The target is the outer membrane lipoprotein Blc from Shewanella: MKKFVVLLALWILTGCAGKPMPVIQDFDLDNYLGTWYEIARIDNRFERGLTEVTAQYRRQGDAVQVINRGFSAQSGEWQQAIGKARFVASANEGRLEVSFFGPFYGNYQILAATKSNDGRYRTALVAGNDLDYLWLLSRQRSLPDDELNLFKEKIRALGIQPDDLVWLTHSPAL

The starting nanobody, numbered sequentially along its chain: QVQLQESGGGLVQAGGSLRLSCAASGNTFIIVVIGWYRQAPGKEREFVAAIALGGVAMYADSVKGRFTISRDNAKNTVYLQMNSLKPEDTAVYYCASHDGEYWGQGTQVTVSS

Here is the predicted structure of the unmutated complex.
């Protein structure tokens, strides 16, 4: 029996608003835009079986376009969801909400992030409405050991064992 | 690139039914979320229904229990079954991918009293 594999874009359909979590401050959206690789996730029914998972964030007027892609080895097909993000309150903190259709928004909470020397964000730990949805994102297809250890400790501080996450390997760039 | 083509609109009496279809083409990826908006004359476009790849469906409160959205991924097609139609359902119905990234041309639904 085939299992349906659904892109991460669908967490907004759970309909449950969680309590706000502490998010990064002094957020700079321009340094967050661009392509992000999913390094790890709490496996959810929407991403189960997906590999090569990426997110692109682009400025779209006063909003942010979100382009999420993933590959299903089971079906042999790429999946894509396109949505928009907006700040919940202040553009100075990493608390956004994302919609992929109609009036349905899910929380996008940037719990932690590092920057590279040029000021761009490099690695980010993101939660959805709650910790049933958690992603470790990076500009790089893999993390160096020091960042990997740093973010594993942050994940443990949330009460989550890093070994319980799905860890992704990304194909080399061409 | 992605093209969405609606069909199945028309004139129907109140209490009647219509089934709208939306055929997608030109996509090189599976479209994860697709659904319907509608716009009545002089009003803003409003959400009607959406369906995700895994079959999770969402509806506007005004259509819950009367409309059913479904998808056939093999045919790259989404359907809106509209039952117990009311005059206030009169509108142009638009198929849309995600939050309006791609739009169809629209199909007119007219419900007479």

All structures and binding outcomes here are computed predictions, not measurements.

The first mutant changes methionine 58 to leucine in CDR2, where Met58 rests against the target's Leu13 and Phe104. It ranks about level with its parent, the starting design, which is kept. Leucine reaches the same partners, so either hydrophobic side chain appears adequate, although binder Phe47 loses contact with target Gly102.

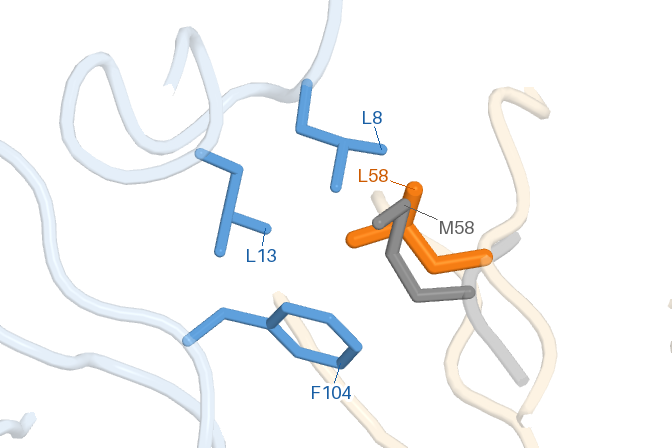
Methionine 58 to leucine near target Leu8, Leu13 and Phe104, with the old side chain gray, the new one orange and target residues blue. Each close-up shows one of several predicted models, with close polar atoms joined by dashes; the text follows the consensus of the predictions, so the two can differ.

Next come valine 33 to methionine in CDR1 and glycine 54 to leucine in CDR2. Val33 contacts target Phe101, while Gly54 has no consistent partner. Predicted affinity is essentially unchanged, and neither edit is retained. Met33 extends to target Phe100 and Leu54 grazes Arg45, so the added bulk seems to be accommodated without benefit.

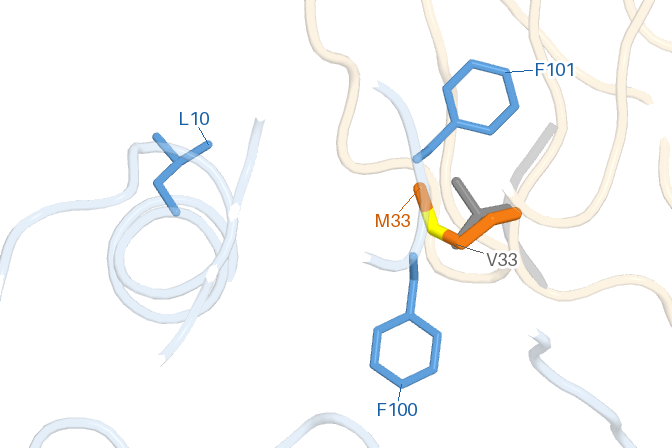
Valine 33 to methionine near target Leu10, Phe100 and Phe101.

Valine 32 to proline alters a CDR1 residue that lies against target Leu7, Gln79, Gln80 and Ala81 and hydrogen-bonds to Gln80, backbone to backbone. The mutant ranks far lower and is dropped. It has no reliable modelled pose. Proline lacks an amide hydrogen and restricts the backbone, which probably disrupts pairing with this target strand.

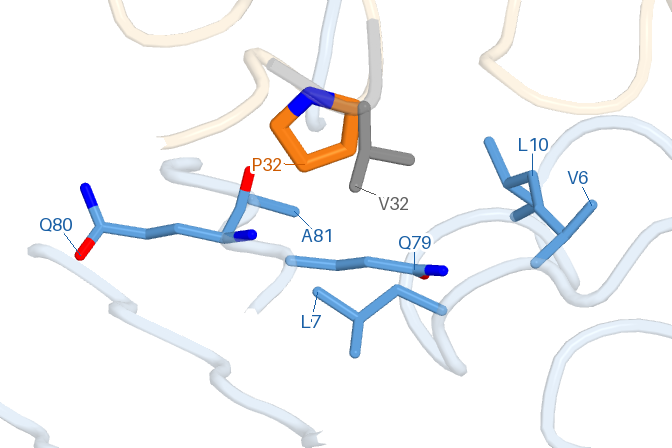
Valine 32 to proline, overlaid on the parent's pose, near target Leu7, Gln79, Gln80 and Ala81.

Phenylalanine 29 to tyrosine in CDR1 is combined with alanine 52 to tyrosine in CDR2. Phe29 sits against target Arg69, Trp78 and Gln80, and Ala52 touches Leu10. The modelled interface improves, making this mutant the parent. Tyr29 keeps the old contacts and adds Gln79, while Tyr52 meets target Phe46. That new aromatic pairing is a plausible source of the gain, but the two edits cannot be separated here.

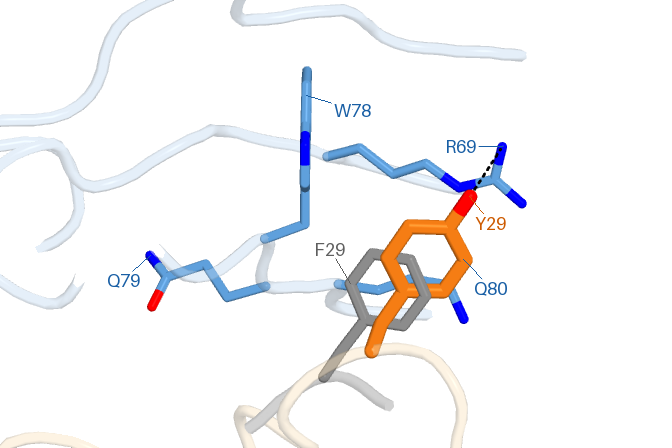
Phenylalanine 29 to tyrosine near target Arg69, Trp78, Gln79 and Gln80.

Tyrosine 29 to asparagine replaces the ring lying across target Arg69, Trp78, Gln79 and Gln80. Predicted affinity falls sharply, and Tyr29 stays. Asparagine hydrogen-bonds to Arg69 and Gln80 but loses Trp78 and Gln79, suggesting that polar bonds cannot substitute for a broad aromatic face here.

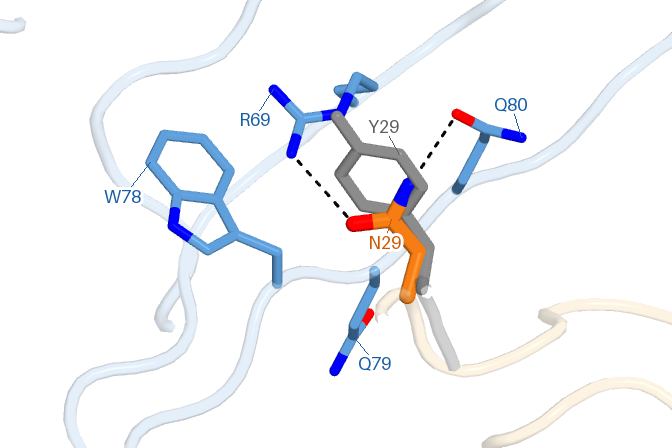
Tyrosine 29 to asparagine near target Arg69, Trp78, Gln79 and Gln80.

Another mutant carries alanine 50 to leucine in CDR2 and serine 97 to aspartate in CDR3. Ala50 is in contact with target Phe101, which Ser97 only brushes. This is a much poorer predicted binder, so the parent stands. No dependable pose emerges. Leucine could crowd Phe101, or aspartate could place an unpaired charge beside its ring.

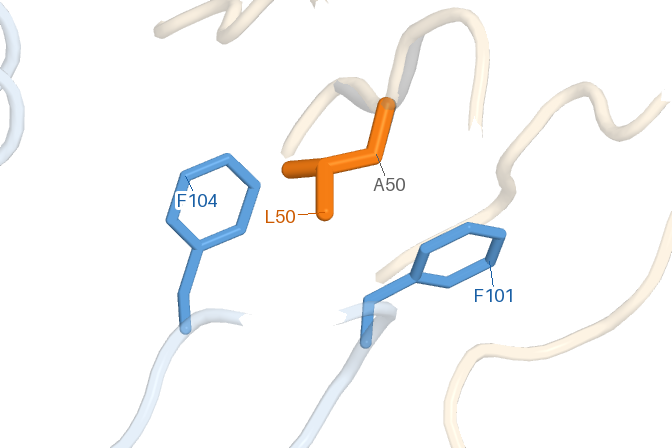
Alanine 50 to leucine, overlaid on the parent's pose, near target Phe101 and Phe104.

Alanine 50 to glycine removes the methyl group touching target Phe101, and glycine 54 to serine adds a side chain where there is no steady contact. The ranking holds about even, and the parent is unchanged. Gly50 now only skims Phe101, Ser54 lightly touches target Arg45 and Phe46, and binder His98 loses several contacts along target Gln80 to Ile82. Either the lost contacts matter little or the changes offset each other.

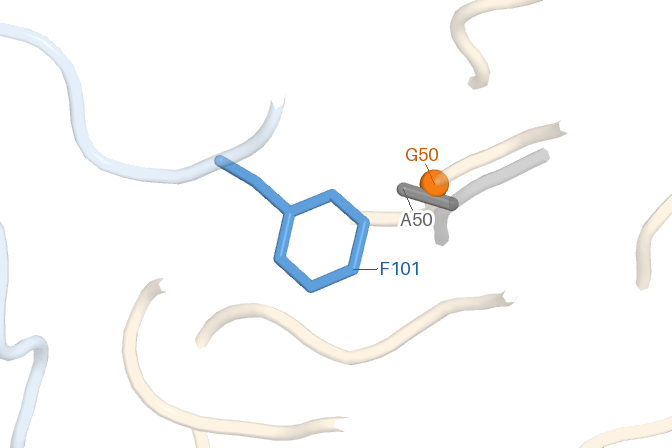
Alanine 50 to glycine beside target Phe101.

In CDR1, valine 32 to tyrosine is paired with glycine 35 to methionine. Val32 lies along target Gln79 to Ala81, and Gly35 makes slight contact with Phe101. The modelled interface deteriorates severely, and both edits are discarded. The pose is too uncertain to assign contacts, but either larger side chain might hold the binder away from a closely fitting surface.

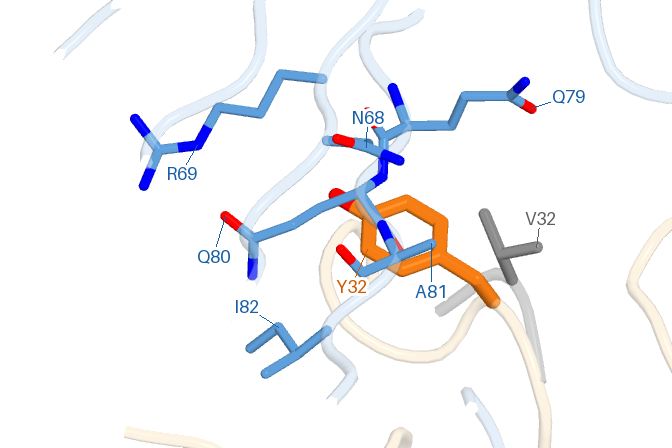
Valine 32 to tyrosine, overlaid on the parent's pose, near target Arg69 and Gln79 to Ile82.

Tyrosine 29 to glycine comes with tyrosine 52 to phenylalanine. Tyr29 covers the target patch around Arg69 and Trp78, and Tyr52 leans on Phe46. The mutant ranks far below the parent and is set aside. Phe52 keeps Phe46 and adds target Phe100, whereas Gly29 scarcely reaches Trp78. Given the asparagine result, losing the ring at 29 is the likelier cause.

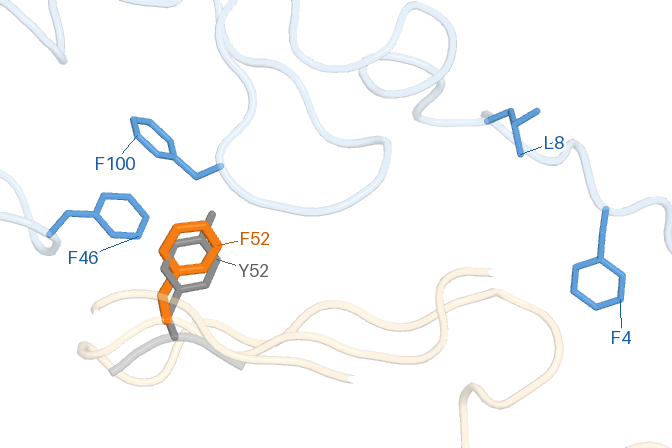
Tyrosine 52 to phenylalanine near target Phe4, Leu8, Phe46 and Phe100.

Glycine 35 to arginine is a single edit at a position that just touches target Phe101. Predicted affinity falls steeply, so glycine remains. The model finds no convincing pose. A long, charged side chain probably cannot fit beside Phe101, and crowding here could also explain the mutant containing Met35.

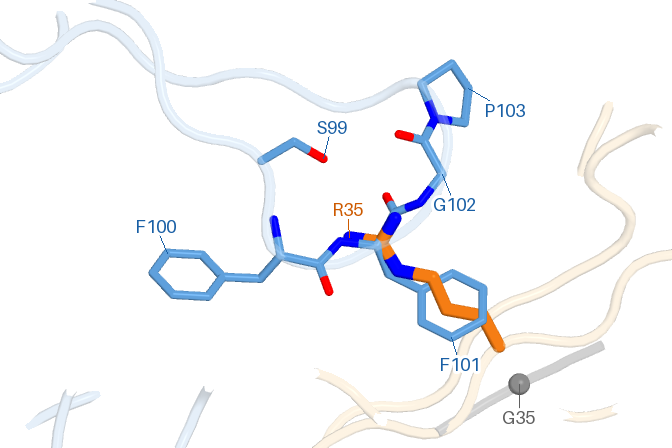
Glycine 35 to arginine, overlaid on the parent's pose, near target Ser99 to Pro103.

Histidine 98 to glycine removes a CDR3 side chain that contacts target Ala81 and Ile82 and hydrogen-bonds to the backbone of Gln80 and Ile82. The mutant ranks higher and becomes the parent. Gly98 itself hardly touches Ile82, but neighbouring binder Asp99 now settles against target Phe100. Extra room or backbone freedom may let CDR3 seat better, outweighing the lost bonds.

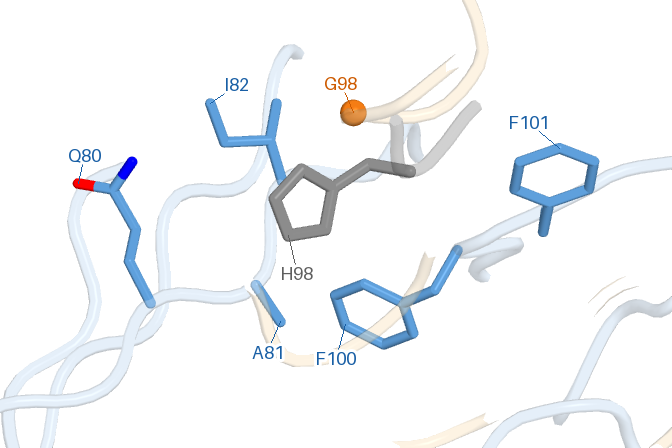
Histidine 98 to glycine near target Gln80 to Ile82, Phe100 and Phe101.

Tyrosine 52 to alanine and glycine 98 to asparagine are made together. In this parent, Tyr52 contacts target Leu13 and Phe46, and Gly98 grazes Ile82. The result is a poorer predicted binder and is not carried forward. Ala52 has no stable partner. Asn98 contacts Ile82 and bonds to its backbone, while binder Asp99 gains target Phe101. The missing ring, the filled space at 98, or both could be responsible.

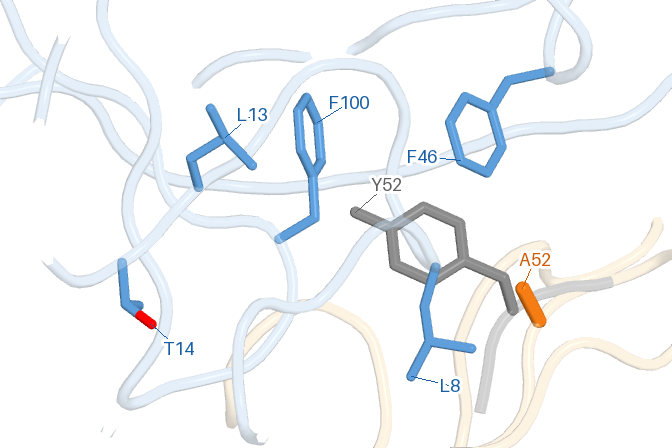
Tyrosine 52 to alanine near target Leu13, Phe46 and Phe100.

Glycine 98 to threonine alone changes the residue skimming target Ile82. The modelled interface deteriorates, and Gly98 is kept. Threonine meets Ile82 more fully, but binder Asp99 loses target Phe100. As with histidine, a side chain at 98 seems to hinder the loop more than its own contacts help.

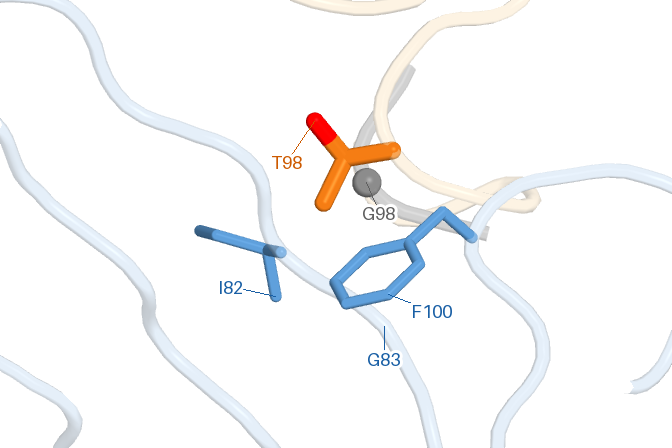
Glycine 98 to threonine near target Ile82, Gly83 and Phe100.

Glycine 54 to asparagine accompanies aspartate 99 to asparagine. Gly54 lacks a regular partner, while Asp99 touches target Phe100 and forms a salt bridge with Lys84. Predicted affinity rises, and this mutant takes over as parent. Asn54 hydrogen-bonds to the backbone of target Arg45 and rests on Phe46. Asn99 trades its old contacts for target Gly83 and a bond to the backbone of target Ser99. Both amides appear well placed to bond with the target's main chain, though neither edit is tested alone.

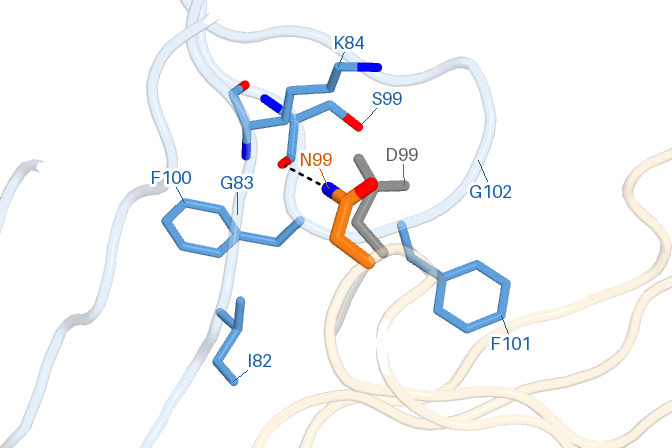
Aspartate 99 to asparagine near target Ile82 to Lys84 and Ser99 to Gly102.

Tyrosine 29 to phenylalanine is combined with isoleucine 34 to arginine in CDR1. Tyr29 hydrogen-bonds to target Arg69 and lies against it, Trp78 and Gln80; Ile34 has only marginal contact with Phe101. The mutant ranks about the same, leaving the parent in place. Phe29 loses Arg69 but retains Trp78 and Gln80, Arg34 is just as peripheral as isoleucine, and binder Asn99 gains target Ile82. The ring at 29 therefore seems more important than its hydroxyl.

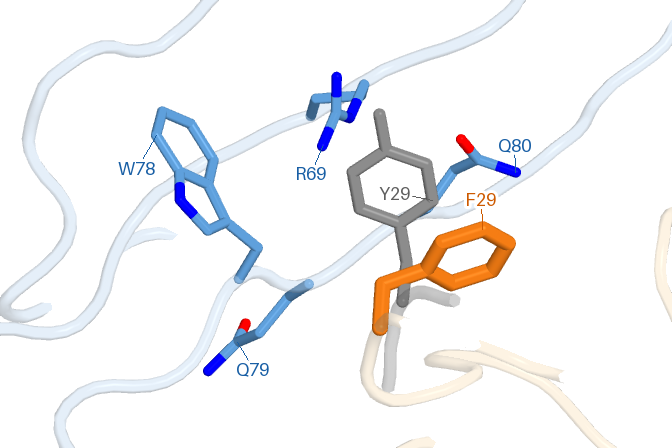
Tyrosine 29 to phenylalanine near target Arg69, Trp78, Gln79 and Gln80.

The best design carries Tyr29, Tyr52, Asn54, Gly98 and Asn99, and ranks far above the start with a confidently modelled interface: QVQLQESGGGLVQAGGSLRLSCAASGNTYIIVVIGWYRQAPGKEREFVAAIYLNGVAMYADSVKGRFTISRDNAKNTVYLQMNSLKPEDTAVYYCASGNGEYWGQGTQVTVSS

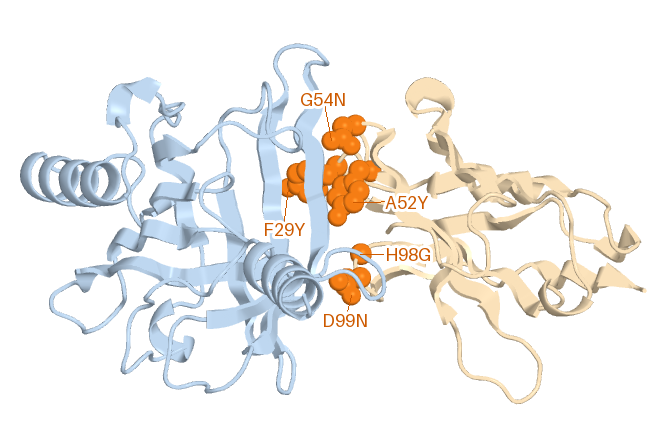
The final complex, with the target pale blue, the binder pale orange and side chains that differ from the start shown as orange spheres.

The predictions favor a binder that pairs with the target's Trp78 to Ala81 strand and surrounds its Phe101 loop. On the strand, keep an aromatic ring at binder position 29 and the backbone hydrogen bonds of Ile30 and Val32. Around target Phe101 to Phe104, the modelled interface rests on binder Val33, Tyr37, Phe47, Ala50 and Ala96, with methionine or leucine at 58. Binder Tyr37, Phe47 and Ala96 are untested, as is binder Glu101, which bonds to target Gln65.

The higher-ranking designs also cover target Phe46 with an aromatic at 52, leave position 98 as glycine, and offer asparagines at 54 and 99 to the target's backbone; the salt bridge to Lys84 appears dispensable. The predictions argue against proline at 32, small residues at 29 and arginine at 35. Larger residues at 32, 35 and 50 and aspartate at 97 also warrant caution, although the evidence from Tyr32, Met35, Leu50 and Asp97 comes only from paired edits.